# A minibinder on the surface of dynein axonemal assembly factor 10

The binder covers a broad, largely helical surface of dynein axonemal assembly factor 10, where aromatic and aliphatic side chains are bordered by polar and charged ones. It is a 66-residue minibinder, with two helices joined by an acidic loop.

Target sequence: MGNEASYPLEMCSHFDADEIKRLGKRFKKLDLDNSGSLSVEEFMSLPELQQNPLVQRVIDIFDTDGNGEVDFKEFIEGVSQFSVKGDKEQKLRFAFRIYDMDKDGYISNGELFQVLKMMVGNNLKDTQLQQIVDKTIINADKDGDGRISFEEFCAL

Starting binder: QNSPSSNKFYFAKRHKLVLRAIWLFLERFLRRLFRGDDDDDEEEEELEEEEKEAIRELIRVLRALA

Structure prediction before any mutation:
């Protein structure tokens, strides 16, 4: 019973029907137990996704239920929201969610370090990067709780 | 040696570069997934180079902040 091929194409206004079908085939190929959803780890099994550590952050954002799995509808909705720009606030919210790993609405010192480390790798020493992160938190943290709120993130 | 206005410029530039690198990566990631692995998409190659440049500039800015 392969009924998931009928996902509404209007949910992804910037991609044509052939593109959606190809993505659906790749998604279904990874869904080995035919559950209709994939774990973040199953997404990370794709060779083309393993090379960039930010992929896990993006897939985790698509997991809107927070259950550790992404169904095809959630994936297409997430992709469509990214491809349909126009609202600066939505772009800033998506970028904020890249940092907010535990989804508590704040960027912690550790989360800021991890994202910057993912991007620059060994091109800076960990001690140098940690000092930059500490300075960033001090300069942005208006209420002194050691974290960056969405409002503070946008003011950066 | 460190002026407050100079540091504020580099902090803002760092933030902008991180956002740019994230968006360039996301666009390239989506193009790769939608087009398949045998596609010779010139725009994907341009996006990859722009992403690499944003990351190189981010590294320069972070070194100036350290």
């Amino acid at each position: 019973m392969g009924n998931e091929a009928s996902y509404p194409l209007e949910m992804c206004s910037h991609f044509d029907a052939d593109e959606i079908k190809r993505l659906g085939k790749r998604f279904k190929k990874l869904d080995l137990d035919n559950s209709g959803s994939l774990s973040v780890e199953e997404f990370m099994s794709l060779p083309e996704l393993q090379q960039n550590p930010l992929v896990q952050r993006v897939i985790d954002i698509f997991d809107t239920d927070g259950n550790g799995e992404v169904d095809f509808k959630e994936f297409i909705e997430g992709v469509s929201q990214f491809s349909v720009k126009g609202d600066k606030e939505q772009k800033l919210r998506f970028a904020f969610r890249i940092y907010d790993m535990d989804k508590d609405g704040y960027i912690s010192n550790g989360e800021l370090f991890q994202v910057l480390k993912m991007m620059v790798g060994n091109n800076l020493k960990d001690t140098q990067l940690q000092q930059i992160v500490d300075k960033t938190i001090i300069n942005a943290d208006k209420d002194g709780d050691g974290r960056i709120s969405f409002e503070e993130f946008c003011a950066l | 040696q460190n002026s407050p206005s100079s540091n504020k410029f580099y902090f803002a530039k760092r933030h902008k570069l991180v956002l740019r690198a994230i968006w360039l990566f996301l666009e390239r990631f989506l193009r790769r997934l939608f087009r398949g692995d045998d596609d010779d998409d010139e725009e994907e190659e341009e996006l990859e180079e722009e992403e690499k440049e944003a990351i190189r500039e981010l590294i320069r800015v972070l070194r100036a902040l350290a």

All structures and binding outcomes here come from computation, and none has been measured. Each variant is compared with the parent sequence, meaning the best design up to that point. Mutations always refer to the binder.

## Around the target's I132 and K135

The first variant is F11Y/R35Q. In the parent sequence, F11 rests on the target's K135, while R35 has no stable partner. The change is predicted to be roughly neutral for binding. Y11 keeps K135 and adds the target's T136, Q35 grazes its R22, and binder L65 loses a backbone hydrogen bond to K135. These small shifts may offset one another, and the parent sequence stays.

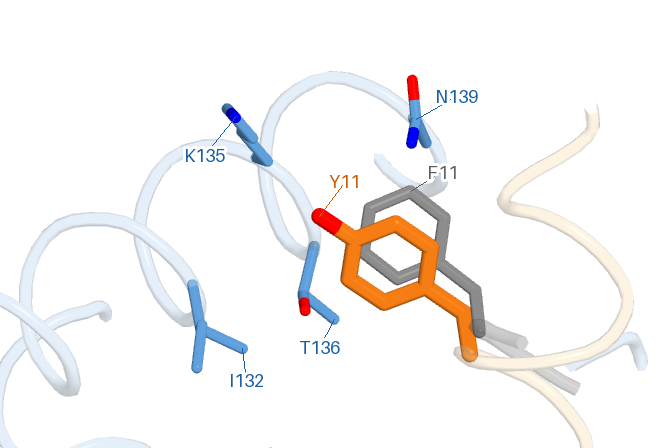
F11Y near the target's I132, K135, T136 and N139, with the old side chain gray, the new one orange and target residues blue. Here and below, any dashes link polar atoms that lie close in one sampled model; a bond that most other predictions lack is treated as absent in the text.

L62F replaces a second-helix leucine that lies against the target's L124 and I132. This binder is predicted to be weaker than the parent sequence. It cannot be placed reliably on the target, so there are no new contacts to read. A rigid ring may be too bulky for the space that leucine fills.

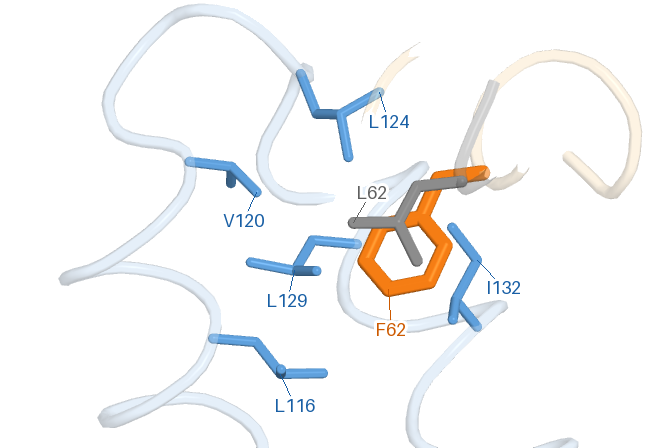
L62F among the target's L116, V120, L124, L129 and I132.

F11D/L58V/A66M alters F11 on the target's K135, L58 on its M119 and V120, and the terminal A66 on its Q128 and I132. Following these mutations, the target is expected to be bound less well. Again, no dependable bound arrangement emerges. Aspartate and valine both offer less nonpolar surface than the residues they replace, but the blame cannot be assigned to any one mutation.

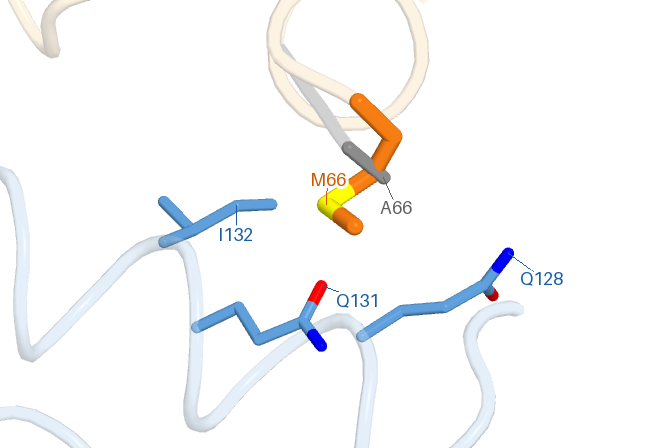
A66M beside the target's Q128, Q131 and I132.

## Along the first helix

Binder F34 nestles among the target's F15, E19, L23 and V79, and its backbone hydrogen-bonds to R22. When introduced into this binder, F34Y impairs predicted binding. The tyrosine touches E19 and R22 and hydrogen-bonds to the latter, but leaves F15, L23 and V79. Its hydroxyl probably draws the ring away from the nonpolar patch toward the charged rim.

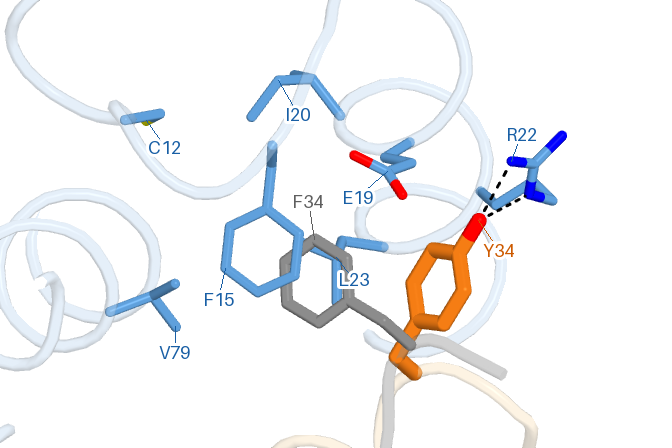
F34Y with the target's F15, E19, R22, L23 and V79.

R14M/L30R changes R14, which touches and hydrogen-bonds to the target's T136, and L30, which sits on its V79 and F82. With this pair, the binder's predicted affinity rises sharply. M14 stays on T136 without the hydrogen bond. R30 lies along the target's F82 and S83 and forms a salt bridge with E19, while binder L19 gains the target's F153 and W23 bonds to its K91 backbone.

Arginine plausibly suits position 30 because its hydrocarbon stem can cover a nonpolar surface while its tip reaches polar partners, though M14 may share the credit. This variant becomes the parent sequence.

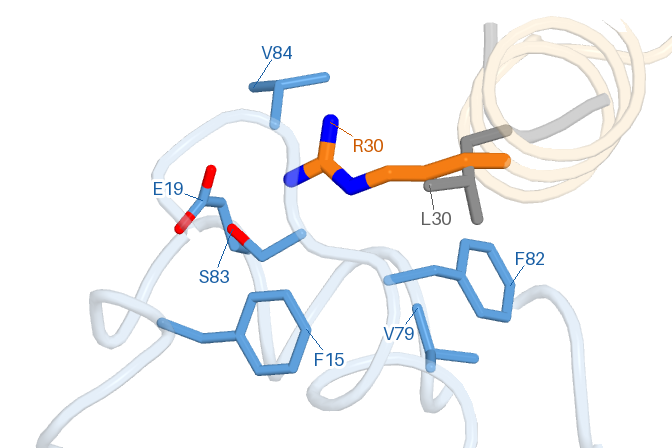
L30R with the target's F15, E19, V79, F82 and S83.

S5G removes a side chain near the binder's N-terminus that makes no lasting contact with the target. The modelled complex is about as tight as that of the parent sequence. Glycine finds no partner either, as one might expect outside the interface, and the mutation is not kept.

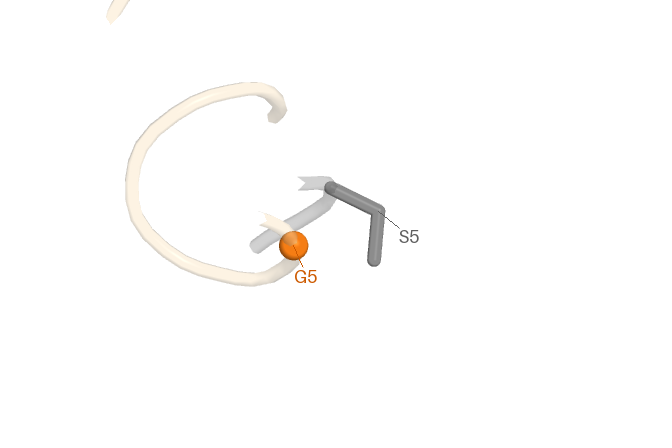
S5G, with no target residue close enough to be drawn.

Binder H15 leans on the target's F153 and L156 and hydrogen-bonds to the F153 backbone. The H15I change is predicted to hurt binding. Isoleucine touches both residues, but the hydrogen bond disappears and the binder shifts. Binder L19 trades the target's L92 and F153 for A95, and W23 loses its bond to K91. Histidine's polar ring may help hold the helix in register.

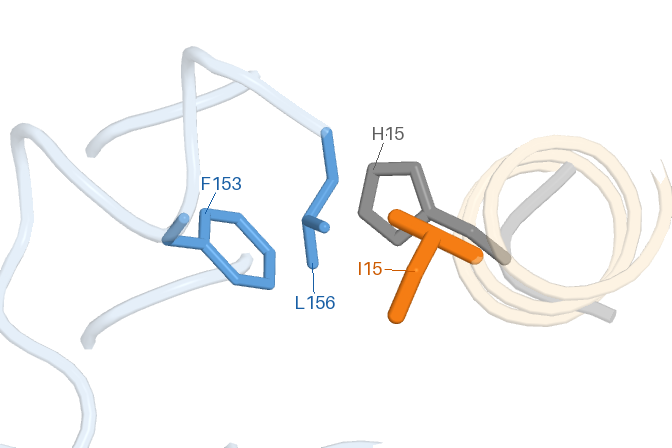
H15I against the target's F153 and L156.

## The helix ends and the loop

E27V/F34I/A66L involves E27, which has no regular partner, F34 on the target's F15, E19, R22 and L23, and A66 on its Q128 and I132. This binder is a stronger predicted hit than the parent sequence. V27 reaches the target's S83 and V84, and I34 keeps E19, R22 and L23. L66 retains alanine's neighbours and adds a backbone hydrogen bond to the target's K135.

Nearby, binder W23 switches its hydrogen bond from the target's K91 backbone to that of S83. Added nonpolar coverage at positions 27 and 66 is a reasonable explanation, although no mutation is tested alone. All three enter the parent sequence.

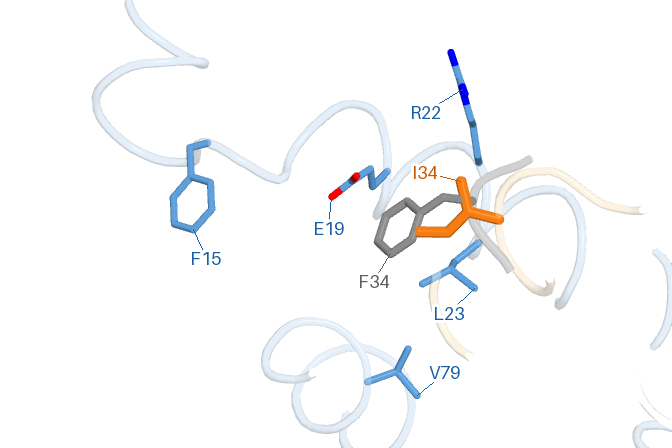
F34I with the target's F15, E19, R22, L23 and V79.

A64L enlarges a second-helix residue that stays clear of the target. Following A64L, the target is expected to be bound about as well as before. Leucine also stays clear, so its extra bulk presumably has nothing to bury against. The parent sequence is retained.

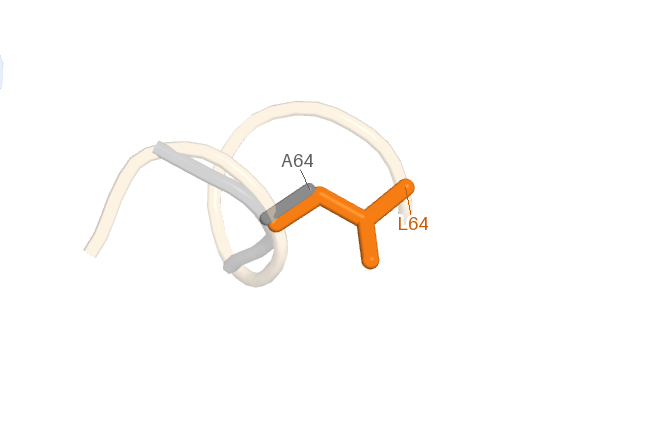
A64L, with no target residue near enough to appear.

H15W/R35Q/D37R replaces H15 at the target's F153 and L156, along with two residues that sit near like charges: R35 by the target's R22 and D37 by its E48. Introduced together, they impair predicted binding. W15 spreads onto the target's L112, T136 and I148 but lacks the bond to F153. Q35 has no partner, and R37 only brushes E48.

Binder W23 and V27 also lose their contacts with S83. The result fits a need for histidine at position 15, without isolating it: broader contact and relief of like charges do not guarantee a better interface.

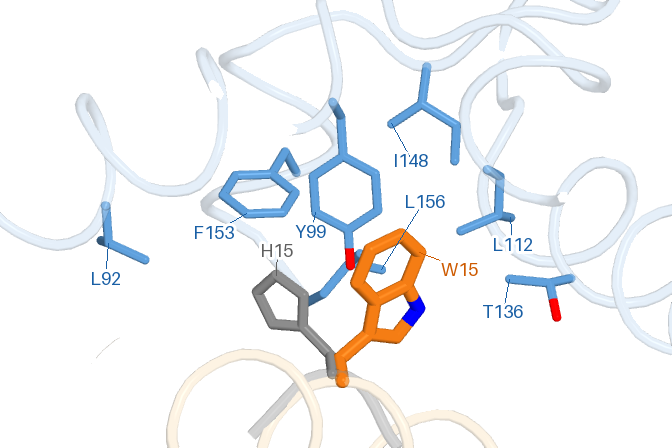
H15W among the target's Y99, L112, T136, I148, F153 and L156.

## The middle of the interface

F25M/L33I/L58I exchanges F25 on the target's N52, L54, V55 and V58, L33 on its F75, and L58 on its M119 and V120. With these mutations, predicted affinity holds about steady. M25 touches the target's P53, L54 and M119 and makes a backbone hydrogen bond to N52. I33 adds the target's L49, while I58 only skims V120. Gains and losses among similarly nonpolar side chains seem to balance, and the parent sequence stands.

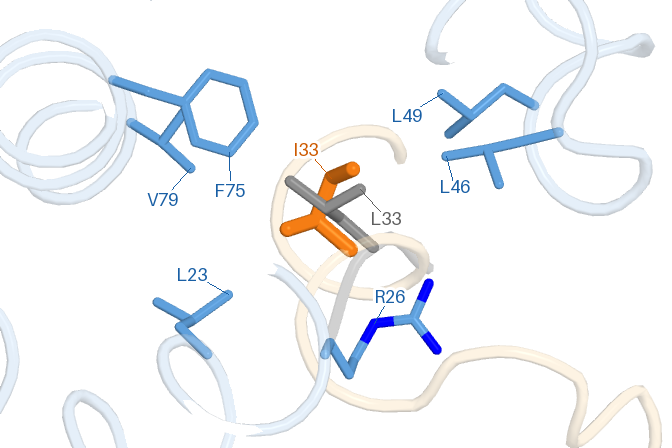
L33I near the target's L23, R26, L49 and F75.

In F29Y/R30I/I34F, the original F29 contacts the target's L49, V55, V58, F75 and F82. R30 lies on its V79, S80 and F82, bonding to the backbone there and pairing with E19, and I34 meets its E19, R22 and L23. The variant's complex is predicted to be less tight than that of the parent sequence.

Y29 touches only the target's F43 and L49, I30 rests on F75 and V79 without polar bonds, and F34 hardly reaches R22. All three positions give something up, so any could contribute.

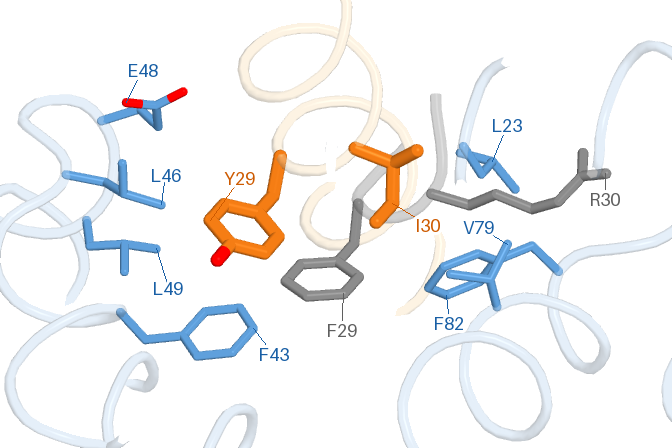
F29Y and R30I with the target's F43, L49, V79 and F82.

H15I/L33R combines the earlier substitution at the target's F153 and L156 with replacement of L33, which rests on its F75 and makes a backbone hydrogen bond to R26. The change is predicted to hurt binding severely. No trustworthy placement is found. H15I was already unfavorable in an earlier parent sequence, and a positive charge between nonpolar residues and the target's R26 may compound the damage.

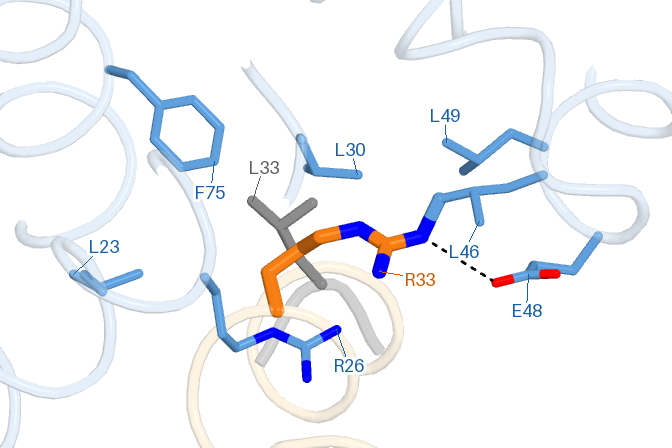
L33R near the target's L23, R26, E48, L49 and F75.

M14I/F25Y alters M14 on the target's T136 and F25 on its N52, L54, V55 and V58. This binder is computed to be a weaker hit than the parent sequence. I14 leaves T136 and merely grazes the target's I132, while Y25 keeps N52 and V58 but loses L54 and V55. Isoleucine may lack methionine's reach, or the hydroxyl may suit the nonpolar patch poorly; the variant cannot separate these explanations.

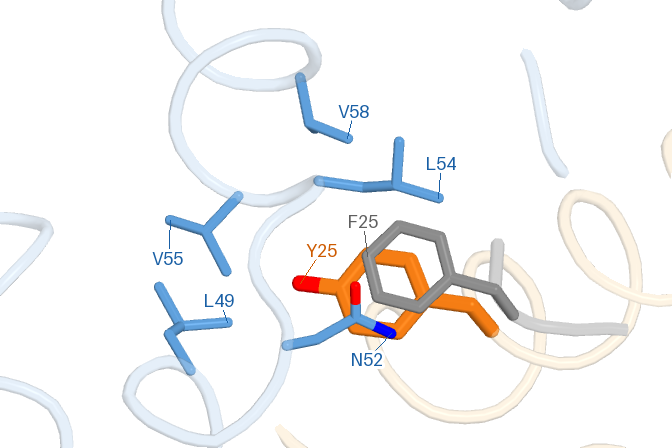
F25Y beside the target's L49, N52, L54, V55 and V58.

Binder L19 fits against the target's L92 and F153. Following L19W, the target is expected to be bound less well. Tryptophan moves onto the target's K91 and A95, binder I22 loses A95, and W23 and V27 lose S83. The large ring probably cannot occupy leucine's place and disturbs its neighbours along the helix.

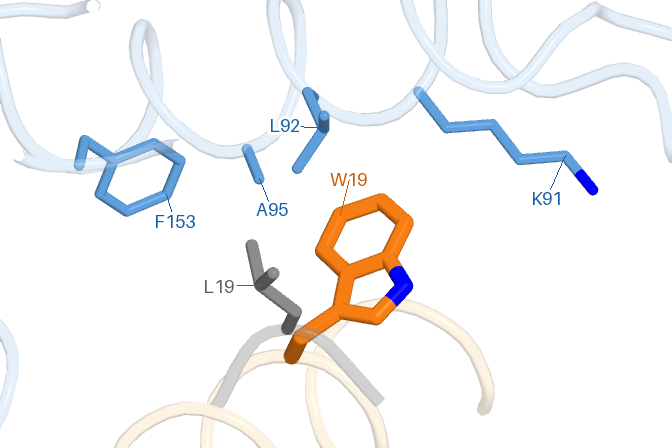
L19W with the target's K91, L92, A95 and F153.

## Around the target's E19

R31L/I34F replaces R31, which has no consistent partner, and restores phenylalanine where I34 meets the target's E19, R22 and L23. When introduced, the pair impairs predicted binding. L31 remains out of contact. F34 regains the target's F15 and a backbone bond to R22, but binder L33 loses its bond to R26, and W23 and V27 lose S83. The smaller isoleucine may let the helix settle better, though R31L could also matter.

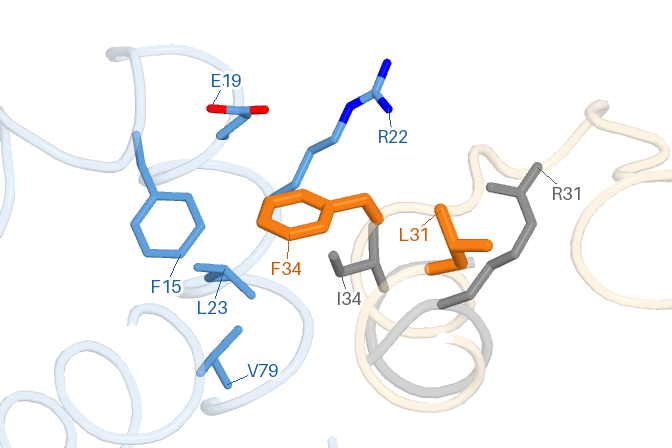
I34F and R31L, shown with the target's F15, E19, R22, L23 and V79.

R30Y changes only the arginine that pairs with the target's E19 and hydrogen-bonds to the backbone of V79 and S80. With this mutation, predicted affinity falls. Tyrosine lies on the target's F15, V79 and F82 and hydrogen-bonds to E19, but the salt bridge and backbone bonds are gone. Arginine's flexible reach and charged, hydrogen-donating tip therefore appear valuable in their own right.

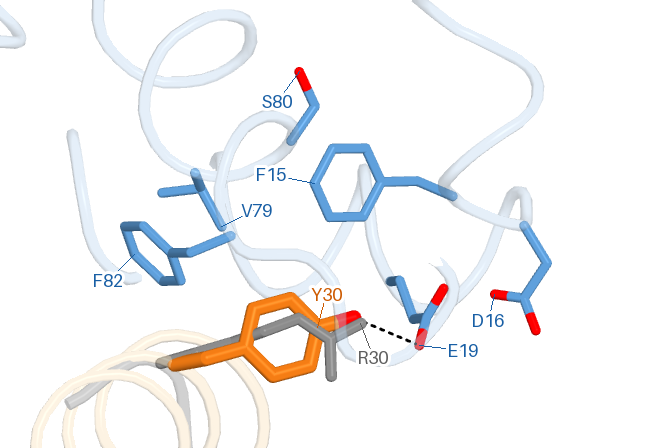
R30Y with the target's F15, E19, V79, S80 and F82.

## From the target's N139 to F82

Binder F11 now lies across the target's K135, T136 and N139. The complex with the F11I variant is predicted to be tighter than that of the parent sequence. Isoleucine keeps T136 and N139 but releases K135, and binder L62 gains the target's V120. A compact nonpolar side chain may seat the helices better than either aromatic ring tried here, although the contacts alone do not explain the gain. F11I joins the parent sequence.

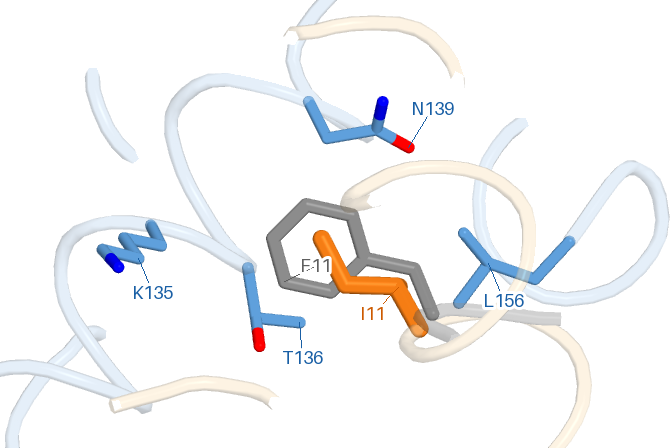
F11I beside the target's K135, T136, N139 and L156.

V18A/L26G trims V18, on the target's Y99 and M119, and L26, on its F82 and F94. The change is predicted to be about neutral for binding. A18 retains only faint contact with its partners, and G26 scarcely meets F82. Binder I22 picks up the target's F94 and Y99, which may compensate for the lost bulk. The parent sequence is unchanged.

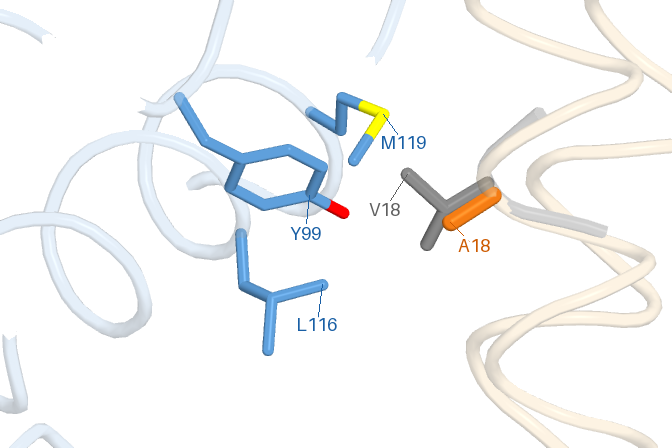
V18A near the target's Y99, L116 and M119.

## The complete interface

The best design carries F11I/R14M/E27V/L30R/F34I/A66L. It is predicted to bind far better than the starting binder, with a confidently modelled interface.

Final binder: QNSPSSNKFYIAKMHKLVLRAIWLFLVRFRRRLIRGDDDDDEEEEELEEEEKEAIRELIRVLRALL

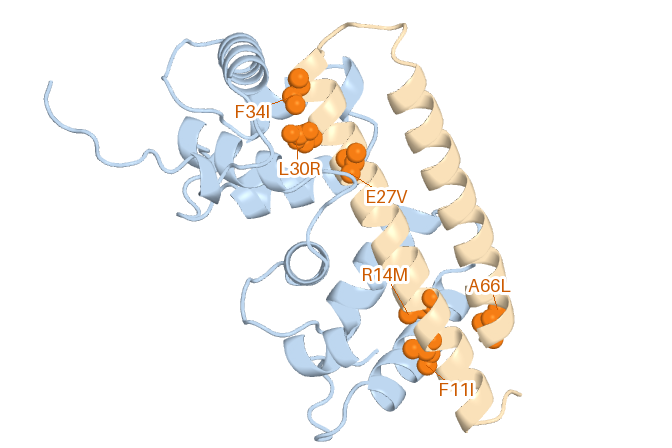
The whole final complex, with the target pale blue, the binder pale orange and side chains that differ from the start as orange spheres.

The predictions favor a nonpolar face on the first helix. Binder L19 meets the target's L92 and F153, I22 meets A95 and I98, and W23 meets F82 and K91, while F25, F29 and L33 cover the patch formed by L49, L54, V55, V58 and F75. On the second helix, binder L58, I59, L62 and L65 cover the target's M119, V120, L124 and I132. Isoleucine is favored at position 11, while M14, V27, I34 and L66 are supported as parts of combinations.

Two polar binder residues stand out. H15 hydrogen-bonds to the target's F153 backbone, and R30 combines nonpolar contact with a polar tip. In the final model R30 bonds to the target's H14 backbone instead of pairing with E19, so its reach may matter more than one particular salt bridge.

The predictions argue against tryptophan at binder position 19, phenylalanine at 62, tyrosine at 30 or 34, and isoleucine at 15. Less directly, they discourage a charge at 33 and tyrosine at 25 or 29. Positions 5 and 64 appear indifferent, and 18 and 26 tolerate trimming. Overall, they favor nonpolar side chains sized to their sites, held in place by a few polar anchors.